# Reshaping a minibinder against a bacterial acetyltransferase

The surface covered on this bacterial acetyltransferase was a patchwork of strands and loops bordered by helices, with isoleucine, proline, tyrosine and histidine side chains lying among charged ones. The binder, a 63-residue miniprotein, faced it with three strands.

Target sequence: MQLKNPVMKKTEKQKMLAGELYLADDPELVEDSKRASRLLGTYNSTTIEQQEQRQEILRELFGKIGKKATIVPPFHCDYGDNIYAGNKLYINYGCVILDCNIVHIGDNVLCGPCVQIYTAYHPTEPEIRLTGQELASPIKIGDNVWIGGNVVICPGVTIGNNTTIGAGSVVTKDIPENAIAAGNPCRIIRHLS

Starting binder sequence: MRKYDAYFFENNKGNYVIQLFVTDEDEGFSLVYFPEFPEEELEENLEEFKEVYLEYKKEDEER

In silico complex, binder last:
Amino acid sequence: MQLKNPVMKKTEKQKMLAGELYLADDPELVEDSKRASRLLGTYNSTTIEQQEQRQEILRELFGKIGKKATIVPPFHCDYGDNIYAGNKLYINYGCVILDCNIVHIGDNVLCGPCVQIYTAYHPTEPEIRLTGQELASPIKIGDNVWIGGNVVICPGVTIGNNTTIGAGSVVTKDIPENAIAAGNPCRIIRHLS
Amino acid sequence: MRKYDAYFFENNKGNYVIQLFVTDEDEGFSLVYFPEFPEEELEENLEEFKEVYLEYKKEDEER
């Protein structure tokens, strides 16, 4: 990812979104996280009768969320602003999105309970990890995707349109469109056409 | 070959973002992201987007 003024020193937020080593304790990122935490605290305290309040909070929390979304509490994310979702999103209980980079979600996506979407990771080299620095890679989920319960989607993964991911899978690599995939690590079982 | 998926969104603050996803069979998936900008900067950011996209296309031709 490139910024418009390459000679200008990047902020930690700009590094995070660029997939570069960044420090999450930076004041700007801390404030962004607090904003999301407050909204989520209110959201997760709502009851099923409070549908209008739920919709209002989702529109404020997400960078973009389309019409007719349903997110069953509890729900957690780091920032919210980095999640861009289309229409008719359905997310069941206990889902987590670590949106330290862009999470793009298409239309008509179904997530089972306890789906975990991780853009963030720590360096595997201990010396670098001890600096406190982190990394984040974007995730793209296409249209009409069904993600089974307890699926983990790892950083930098794309899932193509119309694909199904079996429950309990760990998706470590891109999955093409029109596929049924499952397992840990997740593998293609068959193609729809 | 590279596949390109470009998205232009108005976000929850009334600012705009551009997302260019580039997928390559051999090199995987990447995102060229334009951090949010206000409407008055739209022409400037669209022009920069065109320049970035053309650089990718020129690179494709050289491969």

All structures and binding changes described here were predicted by computation, and none was observed experimentally. A script chose the replacements, and each mutant was made from and compared with the best design so far, called the parent.

## Glutamine 19 to leucine, phenylalanine 29 to leucine

Predicted binding with these two leucines improved, and the mutant became the parent. On binder strand 2, Gln19 had hydrogen-bonded to target His104, whereas Leu19 lay against target Tyr84 and Ile102. On strand 3, Leu29 kept the phenylalanine's contacts with target Pro138, Lys140 and Gly156, exchanged Val157 and Thr158 for Ile139, and added a backbone hydrogen bond to Gly156. Binder Phe21 also reached target Ile102 and Pro138. Better nonpolar packing plausibly helped, although neither replacement could be credited alone.

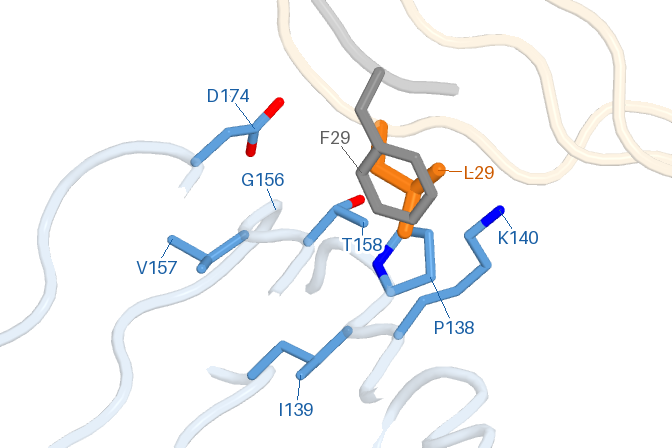
Phenylalanine 29 (gray) to leucine (orange), with target residues in blue, including Pro138, Ile139, Lys140 and Gly156. These views use one predicted model apiece and draw its polar contacts as dashes; a bond that most other predictions lack is treated as absent in the text.

## Leucine 19 to lysine, glutamate 48 to glutamine

This change hurt predicted binding severely, leaving no reliable placement for the binder. Glu48, in the binder's helix, had only grazed the target, while Leu19 had covered target Tyr84 and Ile102. Burying a charge strips away its water, which made lysine the likelier cause.

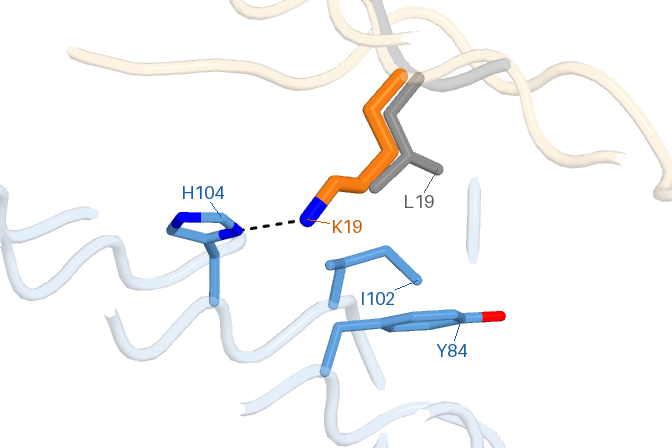
Leucine 19 to lysine, beside target Tyr84, Ile102 and His104.

## Phenylalanine 21 to methionine, leucine 31 to glutamate, glutamate 55 to alanine

Within the binder, these replacements sharply decreased predicted affinity, and the docking became uncertain. Phe21 on strand 2 and Leu31 on strand 3 had both rested on target Ile102, whereas helical Glu55 had scarcely reached the target. Removing a ring and adding a charge probably spoiled the same nonpolar patch.

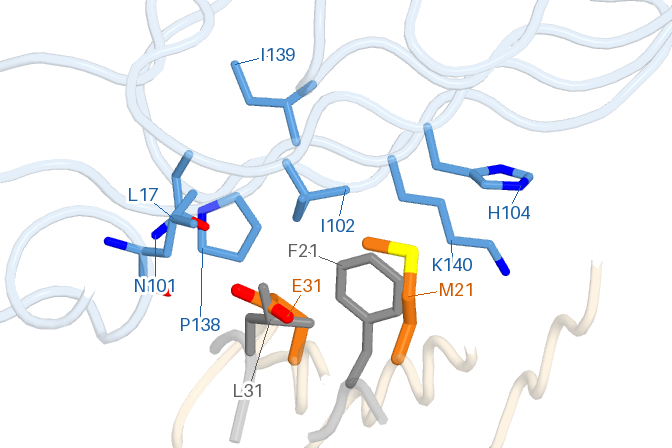
Phenylalanine 21 to methionine and leucine 31 to glutamate, near target Ile102, Pro138 and Lys140.

## Phenylalanine 9 to leucine, leucine 31 to glutamine, valine 32 to tyrosine

Of the parent and this mutant, the better predicted binder was the parent, by far. Phe9 on binder strand 1 had contacted target Lys64 and Tyr84, and binder Val32 had brushed target Gln2. The mutant's contacts could not be trusted. Polar glutamine may have suited target Ile102 poorly, but its effect was not isolated.

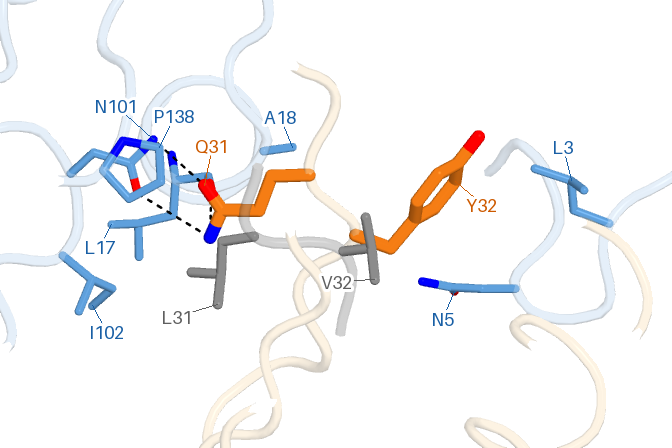
Leucine 31 to glutamine and valine 32 to tyrosine, near target Leu3, Leu17 and Ile102.

## Asparagine 12 to methionine, leucine 31 to threonine, asparagine 45 to glutamine

Computed binding with these replacements worsened greatly. In a binder loop, Asn12 had hydrogen-bonded to target Asp81 and the backbone of Glu60, Phe62 and Gly63. Methionine, lacking the amide, simply leaned on target Arg59. Binder Thr31 still touched target Ile102, and position 45 made no lasting contact, but binder Leu29 lost its backbone bond to target Gly156. The missing hydrogen bonds may have contributed.

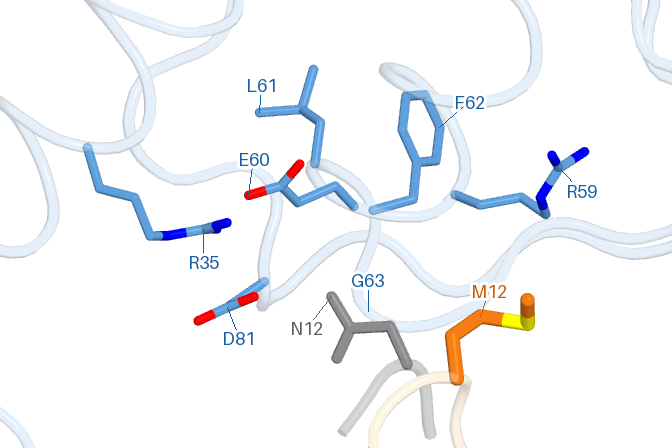
Asparagine 12 to methionine, near target Arg59, Glu60, Phe62, Gly63 and Asp81.

## Leucine 29 to isoleucine

The leucine 29 to isoleucine change was roughly neutral for predicted binding, so the parent stayed. Isoleucine retained target Pro138, Lys140 and Gly156 but lost Ile139 and the backbone bond. Similar nonpolar bulk apparently sufficed.

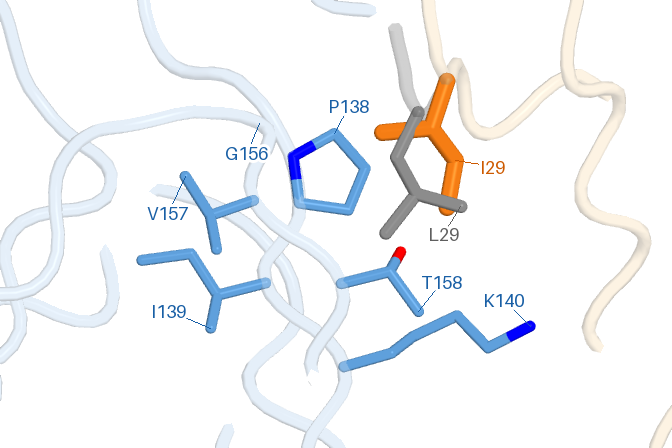
Leucine 29 to isoleucine, beside target Pro138, Ile139, Lys140 and Gly156.

## Lysine 13 to tyrosine, phenylalanine 21 to leucine, tyrosine 56 to phenylalanine

These replacements decreased the binder's expected affinity. Phe21 had spanned target Ile102, Pro138 and Lys140, but the smaller leucine reached only Pro138. In the binder loop, Tyr13 gained a hydrogen bond to target Asp81 while its neighbor Asn12 lost bonds to target Glu60 and Gly63. Binder position 56 had no stable contact. Either reduced coverage or the rearranged loop could have been responsible.

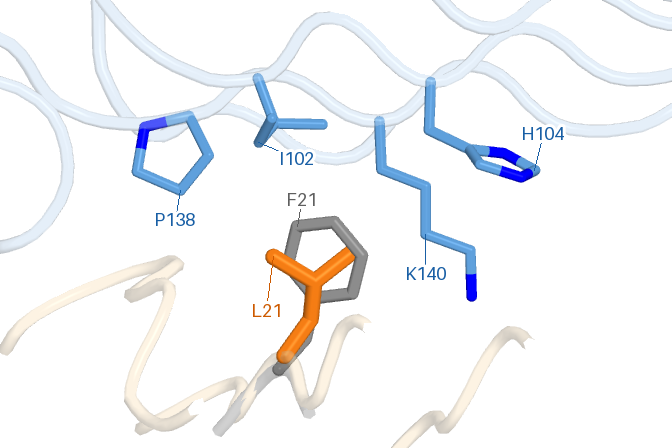
Phenylalanine 21 to leucine, among target Ile102, His104, Pro138 and Lys140.

## Serine 30 to glutamine, leucine 31 to glycine, glutamate 48 to leucine

Between parent and mutant, the prediction strongly favored the parent, and the mutant found no convincing position. Binder Ser30 and Glu48 had been marginal to the interface, so suspicion fell on glycine, which left no side chain to cover target Ile102 and tends to destabilize strands.

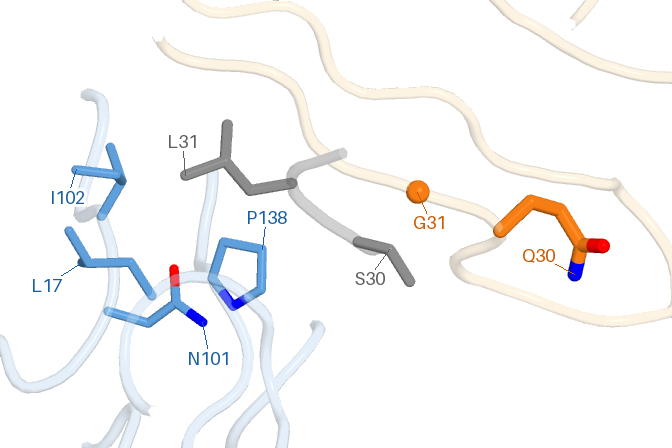
Leucine 31 to glycine and serine 30 to glutamine, overlaid on the parent's pose near target Ile102 and Pro138.

## Asparagine 11 to aspartate, leucine 29 to phenylalanine, proline 35 to valine

Modelled binding with this trio worsened drastically, and no dependable complex emerged. Binder Asn11 had skimmed target Gly63, and binder Pro35 had touched target Lys4. Restoring phenylalanine may have disturbed the fit beside target Gly156, but the starting design had accommodated that ring, so the contacts did not explain so large a loss.

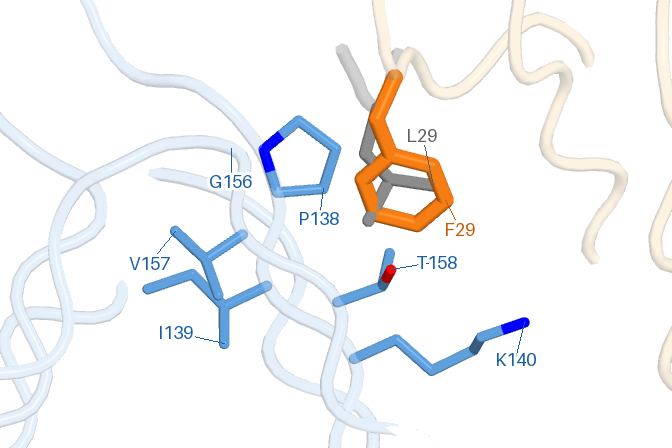
Leucine 29 to phenylalanine, near target Pro138, Gly156, Val157 and Thr158.

## Glutamate 10 to aspartate, leucine 19 to lysine, phenylalanine 34 to leucine

This change badly hurt predicted binding and left the binder's position unresolved. Binder Glu10 had hardly met target Lys64, while binder Phe34 had lain against target Leu17 and Ala18. Lysine 19 had now accompanied two large losses, strengthening the inference that target Tyr84 and Ile102 disfavored its charge.

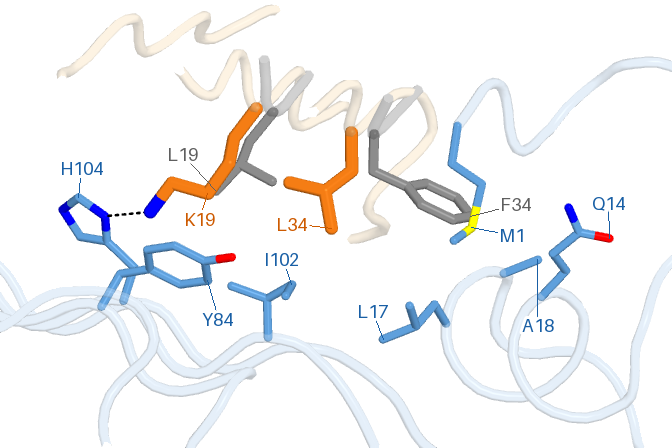
Phenylalanine 34 to leucine and leucine 19 to lysine, with target Leu17, Ala18, Tyr84 and Ile102.

## Leucine 31 to phenylalanine

Within the binder, leucine 31 to phenylalanine decreased computed affinity. The ring kept target Ile102 and added Leu17 and Pro138, yet binder Asn12 lost its bonds to the target backbone. The extra bulk may have nudged the binder, gaining local contact at a distant loop's expense.

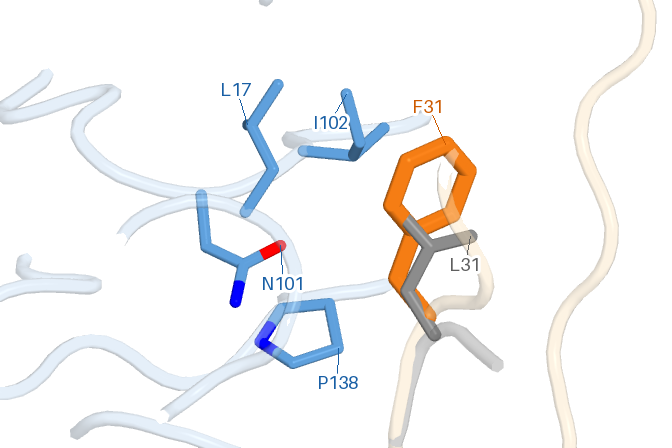
Leucine 31 to phenylalanine, among target Leu17, Asn101, Ile102 and Pro138.

## Aspartate 5 to glutamate, tyrosine 7 to glutamate, phenylalanine 9 to isoleucine

Neither this mutant nor the parent was clearly the better predicted binder, and the parent was retained. Each strand 1 position kept its target partners: Glu5 formed a salt bridge with Lys140, Glu7 touched His104, and Ile9 met Lys64 and Tyr84. Elsewhere, binder Tyr33 took over target Leu17 and Ala18 from its neighbor Phe34.

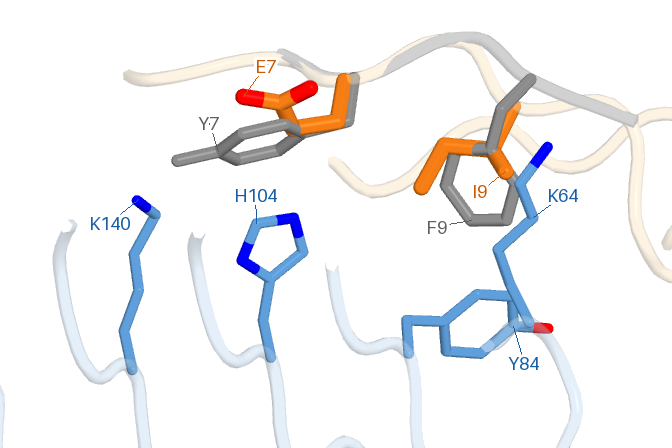
Phenylalanine 9 to isoleucine and tyrosine 7 to glutamate, with target Lys64, Tyr84, His104 and Lys140.

## Phenylalanine 9 to isoleucine

Predicted binding with phenylalanine 9 to isoleucine alone improved, making this the new parent. The target partners remained Lys64 and Tyr84, so contacts did not explain the gain, though isoleucine's preference for strands might have. The previous mutant's two glutamates, taken together, had apparently offset this benefit.

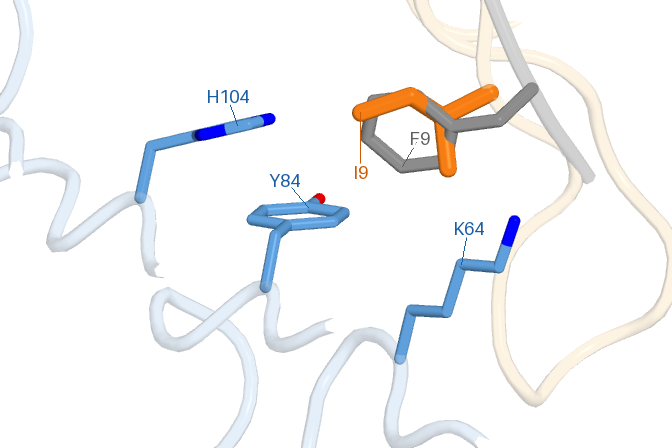
Phenylalanine 9 to isoleucine, beside target Lys64, Tyr84 and His104.

## Tyrosine 7 to glutamate, glutamate 10 to aspartate, proline 35 to threonine

This change helped predicted binding, and all three replacements passed into the parent. Binder Glu7 kept the tyrosine's contact with target His104 and added a salt bridge to Lys140. Binder Asp10 gained a backbone hydrogen bond to target Lys64, while Thr35 just reached the target's Met1. The binder also shifted, with its Asn12 trading bonds to target Glu60, Phe62 and Gly63 for one to Arg59. Charge pairing was a plausible benefit, but could not be separated from the rest.

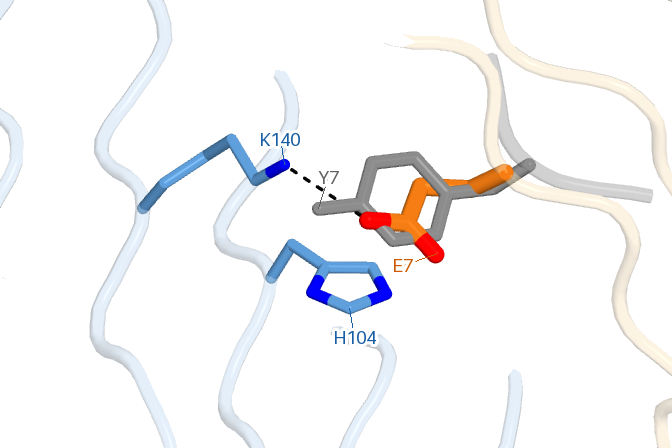
Tyrosine 7 to glutamate, beside target His104 and Lys140.

## Valine 32 to leucine, phenylalanine 34 to lysine, lysine 50 to arginine

These replacements left the binder's expected affinity about the same and were not kept. Unlike valine, Leu32 formed a backbone bond with target Leu3 and rested on Lys4. Binder Lys34 lost the ring's contact with target Ile102 but preserved the backbone bond to Met1, and the binder's helical position 50 made no lasting contact. Gains and losses may have cancelled.

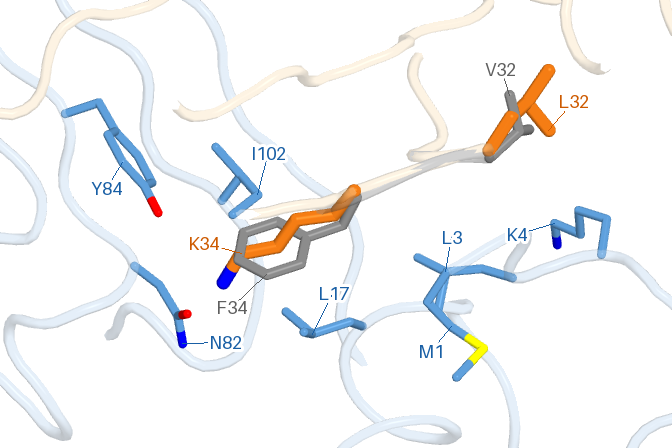
Phenylalanine 34 to lysine and valine 32 to leucine, near target Met1, Leu3, Lys4 and Ile102.

## Glutamate 7 to aspartate, serine 30 to methionine, lysine 50 to arginine

Of the two designs, the parent was predicted to bind better. Binder Asp7 still met target His104 and Lys140, while the binder's position 30 stayed peripheral and position 50 unengaged. The contacts offered no explanation, although the shorter acid might have formed its salt bridge with poorer geometry.

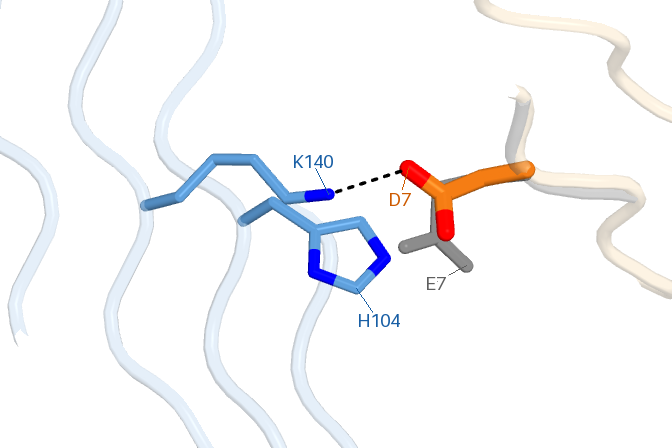
Glutamate 7 to aspartate, beside target His104 and Lys140.

## Serine 30 to methionine, valine 32 to leucine

Predicted binding with this pair held, and the parent stayed. Binder Met30, like serine, only grazed target Pro138, and binder Leu32 again engaged target Leu3 and Lys4 without evident benefit. The binder's Met30 and Arg50 had now each appeared in a neutral mutant, pointing to Asp7 for the preceding loss, unless Leu32 had masked their costs.

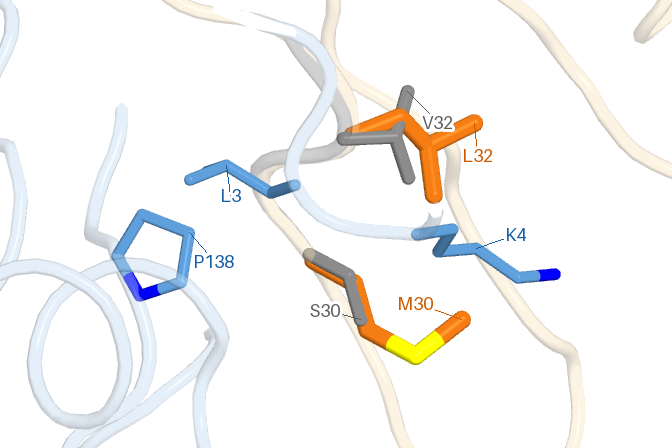
Valine 32 to leucine and serine 30 to methionine, near target Leu3, Lys4 and Pro138.

## The resulting design

The best design combined tyrosine 7 to glutamate, phenylalanine 9 to isoleucine, glutamate 10 to aspartate, glutamine 19 to leucine, phenylalanine 29 to leucine and proline 35 to threonine. It was predicted to bind far better than the starting design, with a confidently modelled interface.

Final binder sequence: MRKYDAEFIDNNKGNYVILLFVTDEDEGLSLVYFTEFPEEELEENLEEFKEVYLEYKKEDEER

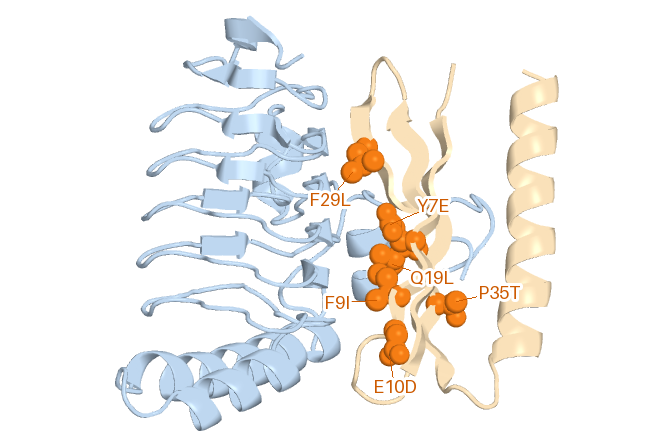
The final complex, with the target pale blue, the binder pale orange and the replaced side chains as orange spheres.

## What this target wanted from a binder

The predictions favored a nonpolar center, with binder Leu19, Phe21 and Leu31 gathered on target Ile102, and leucine or isoleucine at binder position 29 beside target Pro138 and Gly156. Around it, they favored isoleucine at position 9 against target Lys64 and Tyr84, and acids at positions 5 and 7 facing target Lys140, probably with glutamate at 7. The binder's Asn12 and Lys13 supplied a polar loop that hydrogen-bonded to the target backbone.

The predictions disfavored mutants with lysine at binder position 19, methionine at 12 or no ring at 21, although each of those came with other replacements. Position 31 appeared especially demanding: every mutant that gave up its leucine fared worse, whether the substitute was charged, polar, tiny or aromatic.